# Shaping a minibinder against a DUF3253 domain

A tryptophan on a loop, with a lysine next to it, is the landmark of this site on the DUF3253 domain-containing protein from Sphingomonadaceae. The binder is a helical miniprotein of 75 residues. Nothing here has been tested at the bench: the structures and all changes in binding are computed predictions.

Target sequence: MTDAKAAILSLLAQRAPDATICPSEVARTIAADWRAEMPVVHAAIDALVGDGLVRLSWKGRPMATRSGPYRIGHPIDR

Starting binder: SVKNALLQLEQDFEDVVSVADLKESVQQAIQQVQSESPEVAKELQKVLNILKKHSGEKAQDKAWKQLKKIIKNNQ

Structure prediction before any mutation:
Amino acid sequence: MTDAKAAILSLLAQRAPDATICPSEVARTIAADWRAEMPVVHAAIDALVGDGLVRLSWKGRPMATRSGPYRIGHPIDR
Amino acid sequence: SVKNALLQLEQDFEDVVSVADLKESVQQAIQQVQSESPEVAKELQKVLNILKKHSGEKAQDKAWKQLKKIIKNNQ
């Protein structure tokens, strides 16, 4: 699998349009040892943010730069 | 070491693990640092108390802010 990116996008597609997921949810989907997968998941999320394919938030507020805990959602550009 | 314990806690908060998992992580960190720095252990008890007092993202956010102060003070 490549595919933390694919897992992220698939999980978001399965959820309501305004839903968010957390990084550990993604890791648990793709690996039994999800903690070991966390660096790959964070890197994949950063790439998807750079590509405009996901948006980060915390406590319902958009997050421009990833720092600390975060949630992943659909891009706001609709 | 104190730095290693704090780094692991920082990672758990960035992974957005459950409040229950974070409580366990903070408890383990307190035990890990107690002999080397009882002062840091006491400050980490404040983090644990926040996680016990609040729930959900509020608990995580407040505990995260307290943890950042501890990390800054122990650089």

That tryptophan is the target's W58. The binder's helix 4 lies against it and the nearby G68–P69 loop, while the end of helix 1 and the following loop reach the target's C22, P23, S24, W34, M38 and H42. Acidic binder residues pair with the target's R28, R35, K59 and R71. Every substitution is in the binder, and each variant is made from the running best and compared with it.

## 1. Q60H

Q60H ranks lower than the starting design. The binder's Q60, in helix 4, rests against the target's W58. With histidine there, the complex cannot be modelled reliably, so the new contacts are unknown. A rigid ring may fit poorly beside the indole.

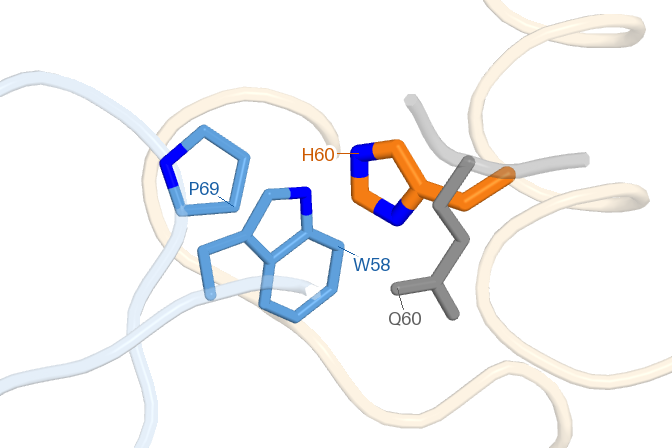
Q60H near the target's W58 and P69, with the old side chain in gray, the new one in orange and target residues in blue. Throughout, dashed lines are the polar contacts of just the one model drawn; the description keeps to bonds found in a majority of the models.

## 2. Q60R

Q60R is predicted to diminish binding. Arginine can stack on tryptophan, but here the glutamine's contact with the target's W58 gives way to an uncertain placement of the binder. Both replacements are larger than glutamine, which suggests limited room.

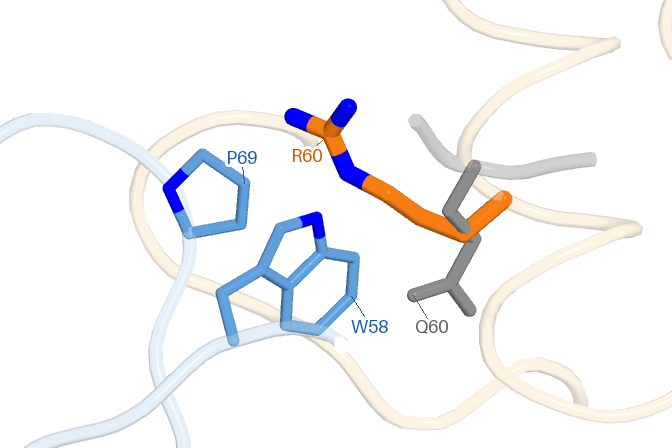
Q60R beside the target's W58 and P69.

## 3. D15H

With D15H, predicted affinity falls. The binder's D15, at the end of helix 1, touches the target's M38, hydrogen-bonds to H42 and makes a backbone-to-backbone hydrogen bond with S24. The variant yields no dependable arrangement, but a compact carboxylate is plausibly a better partner for H42 than a second imidazole.

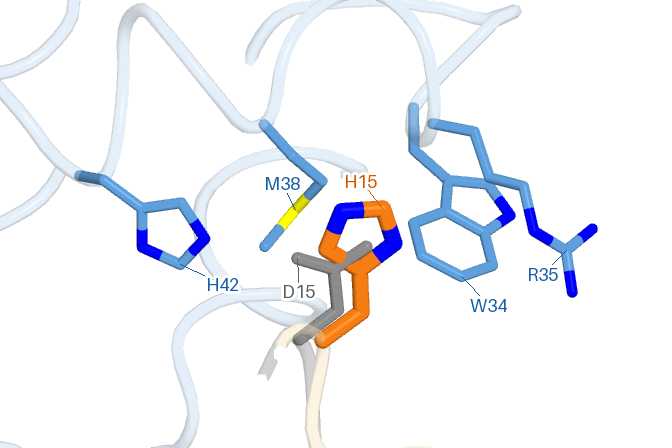
D15H with the target's W34, R35, M38 and H42.

## 4. F13L

F13L ranks lower. The binder's F13, in helix 1, only grazes the target's P69, and the leucine variant cannot be placed with confidence. So faint a contact does not explain the loss; the ring may instead support the binder's own fold.

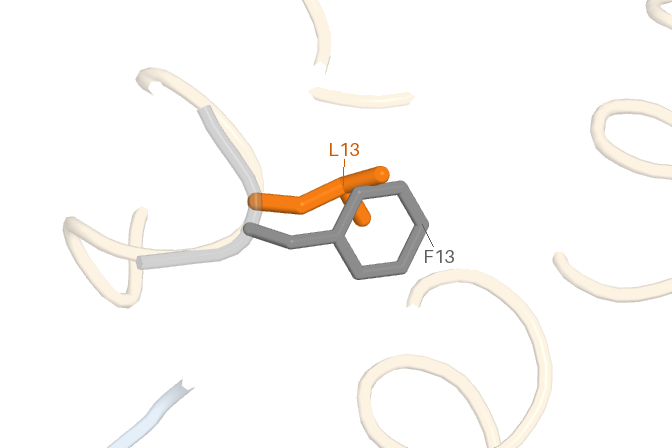
F13L, with no target residue close enough to draw.

## 5. E14L

E14L is predicted to stabilize the complex and becomes the running best. Glutamate and leucine at this helix 1 position both lie against the target's G68, so the partner is unchanged. Glycine offers no side chain to pair with a charge, and a nonpolar residue probably covers it at a lower cost in desolvation.

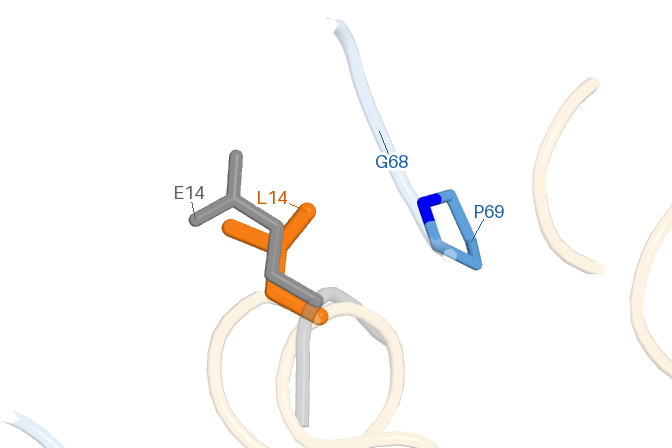
E14L next to the target's G68 and P69.

## 6. D12W + V16Y

Predicted affinity falls sharply with D12W + V16Y. The binder's D12, in helix 1, forms a salt bridge with the target's R35. Its loop residue V16 nestles among the target's C22, P23, W58 and P69, with a backbone hydrogen bond to S24. The variant gives no trustworthy structure. Losing the charge pair or crowding the pocket could each be responsible, and the two cannot be separated.

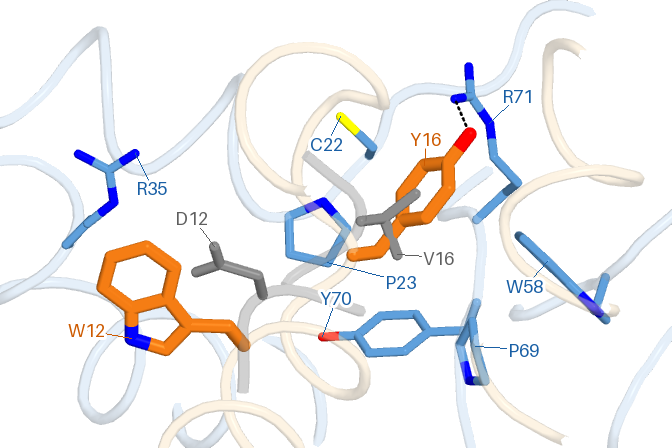
D12W + V16Y among the target's C22, P23, R35, W58, P69, Y70 and R71.

## 7. E57D

E57D is predicted to destabilize the complex. The binder's E57, in helix 4, lies along the target's W58, K59 and R71, hydrogen-bonds to the K59 backbone and forms a salt bridge with R71. Aspartate keeps the salt bridge and the W58 contact but loses the rest. Charge alone seems insufficient without the reach of glutamate's extra methylene.

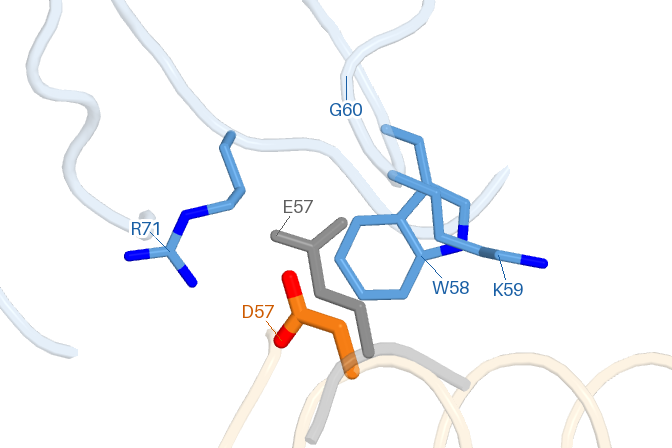
E57D with the target's W58, K59, G60 and R71.

## 8. V16T

V16T ranks higher and is carried forward. Threonine is nearly the same shape as valine and keeps the contacts with the target's C22, P23, W58 and P69. A hydrogen bond to the target's Y70 backbone appears in place of the backbone bond to S24. The likely benefit is a hydroxyl that satisfies a polar group without added bulk.

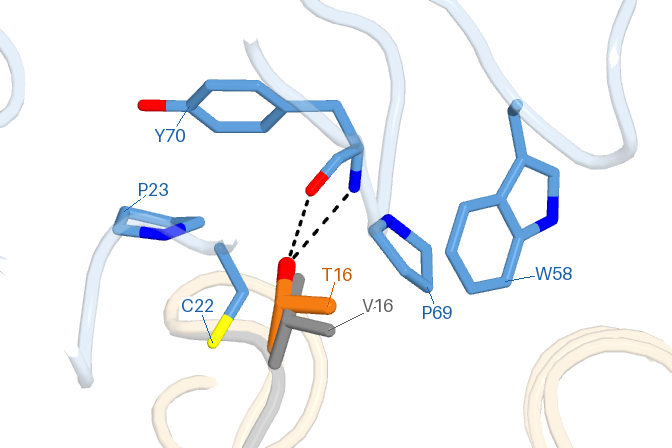
V16T among the target's C22, P23, W58, P69 and Y70.

## 9. V17T + Q60V

V17T + Q60V is predicted to boost binding, and both substitutions join the running best. In the binder's loop, V17 leans on the target's W34, whereas T17 meets C22 and W58 and hydrogen-bonds to R71. In helix 4, V60 keeps the contact with the target's W58 and adds P69, consistent with a compact nonpolar residue suiting those rings.

The loop appears to reseat: the binder's T16 leaves the target's C22, P23 and W58 and gains a hydrogen bond to S24. Neither substitution is tried alone, so the credit belongs to the pair.

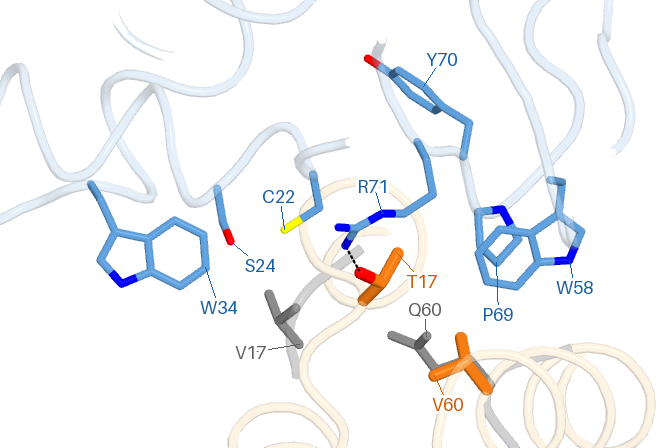
V17T + Q60V with the target's C22, S24, W34, W58, P69, Y70 and R71.

## 10. E39K

E39K leaves predicted affinity essentially unchanged and is not kept. Neither side chain makes a lasting contact with the target from this position in helix 3, which probably explains why reversing the charge matters so little.

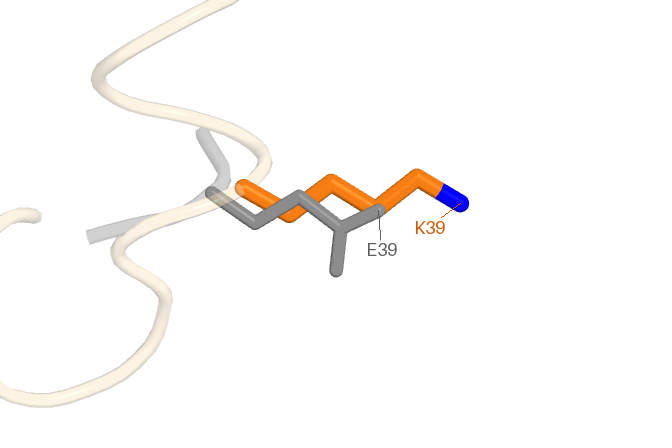
E39K, with no target residue near enough to show.

## 11. L14M + D61E

L14M + D61E ranks lower. Methionine covers the target's G68 as leucine does. In helix 4, the binder's D61 touches the target's W58 and K59, with a hydrogen bond to the first and a salt bridge to the second. E61 retains the hydrogen bond and still touches K59, but loses the salt bridge and the packing against W58.

The binder's E57 also stops packing against the target's R71, and the binder's K65 is no longer near the like-charged K59. The longer acid looks the likelier cause, though methionine cannot be cleared.

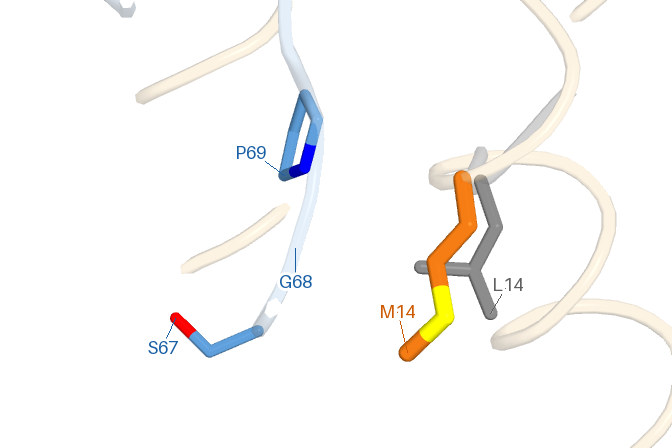
L14M beside the target's S67, G68 and P69.

## 12. D15Y

D15Y is predicted to diminish binding greatly. Tyrosine keeps the backbone bond with the target's S24 and lies against W34, M38 and H42, but aspartate's hydrogen bond to H42 is gone. Nearby, the binder's L14 backbone picks up a bond to H42, and its F13 settles against the target's P69. These additions evidently do not compensate. As with histidine, the inference is that a ring is a poor substitute for the small acid.

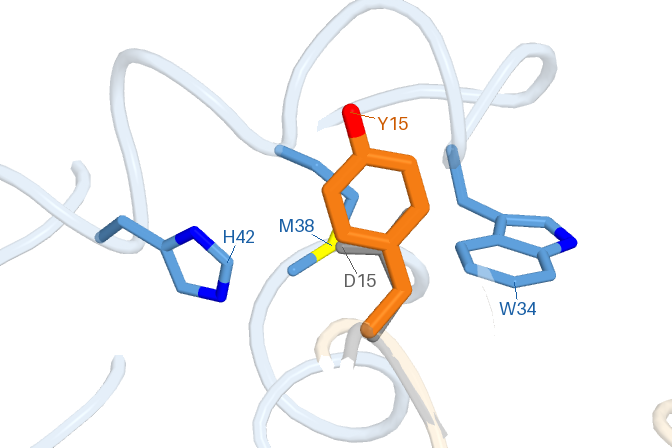
D15Y against the target's W34, M38 and H42.

## 13. F13Y

With F13Y, the design ranks far lower. Tyrosine makes firmer contact with the target's P69 than phenylalanine does, but the binder's D12 loses its salt bridge to the target's R35. The added hydroxyl may shift helix 1. Since leucine also fares worse, this position seems to need phenylalanine's particular shape and nonpolar character.

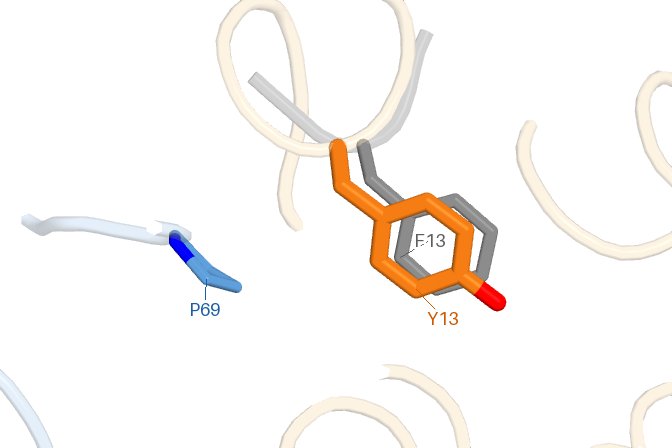
F13Y next to the target's P69.

## 14. Q11K + D21N

Q11K + D21N ranks about level with the running best and is not adopted. In helix 1, the binder's Q11 just brushes the target's H42, and lysine makes no persistent contact. In helix 2, N21 trades the salt bridge between the binder's D21 and the target's R28 for a marginal touch. That bridge may contribute little, unless the lysine offsets its loss.

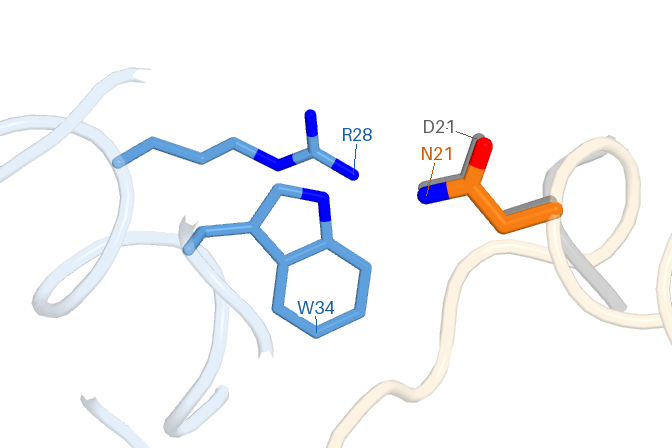
D21N near the target's R28 and W34.

## 15. S25K

Predicted affinity falls with S25K. The binder's S25, in helix 2, has only a glancing contact with the target's R35. Lysine brings a positive charge close to that arginine, so repulsion is the natural explanation.

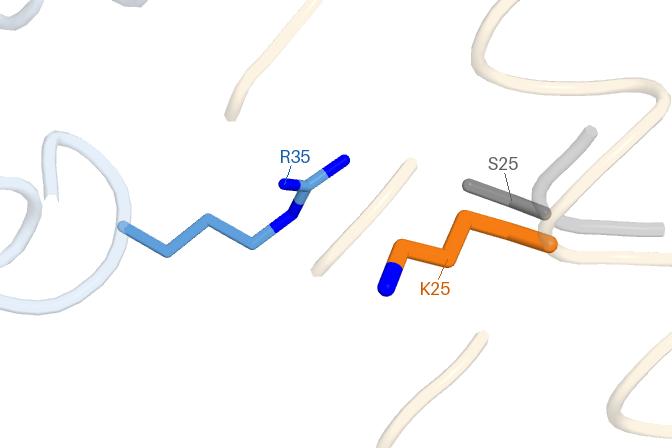
S25K near the target's R35.

## 16. E57G

E57G is predicted to destabilize the complex severely. Glycine hardly reaches the target's W58 and loses glutamate's contacts with K59 and R71, including the hydrogen bond to the K59 backbone. The binder's D12 also loses its bridge to the target's R35, its F13 moves against P69, and its K65 draws away from K59, suggesting a wider shift. Glycine may weaken helix 4 too. Shortening this side chain is costly, and removing it costs more.

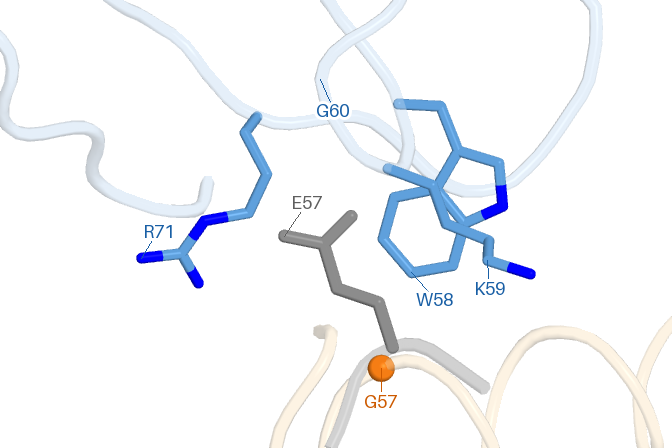
E57G with the target's W58, K59, G60 and R71.

## The best design and what the target wants

The best design overall is variant 9, carrying E14L + V16T + V17T + Q60V. It ranks far higher than the start, and its interface is predicted with confidence.

Final binder: SVKNALLQLEQDFLDTTSVADLKESVQQAIQQVQSESPEVAKELQKVLNILKKHSGEKAVDKAWKQLKKIIKNNQ

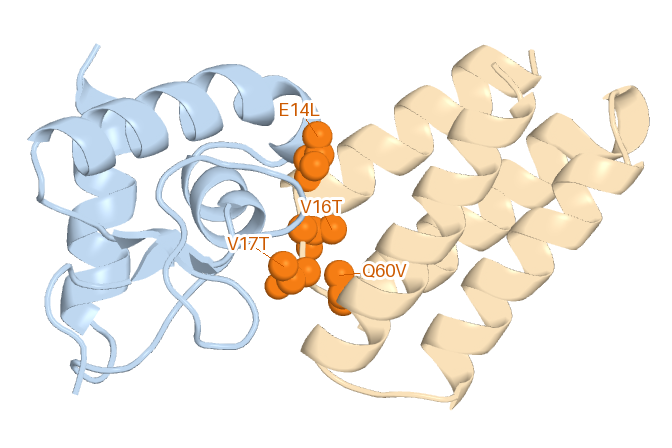
The final complex, with the target in pale blue, the binder in pale orange and the side chains that differ from the start as orange spheres.

The predictions favor a close fit around the target's W58, which meets the binder's T17, E57, V60 and D61. Position 57 needs glutamate's reach to the target's K59 backbone. The evidence for compact valine at 60 and short aspartate at 61 comes from paired substitutions and is less direct. Along the target's G68–P69 loop, the favored cover is nonpolar leucine at 14, alongside the binder's W64, which is never varied.

In the binder's loop, the models favor small hydroxyl-bearing residues: in the final design T16 bonds to the target's S24 and rests on W34, while T17 bonds to R71. Helix 1 does best keeping F13, and D15 opposite the target's H42. The bridge from the binder's D12 to the target's R35 also appears worth preserving, although it is never tested alone.

The predictions argue against rings at 15, larger side chains at 60, shorter ones at 57 and positive charge at 25 near the target's R35. Extra contact is no guarantee of higher predicted affinity when it displaces a well-placed hydrogen bond or salt bridge.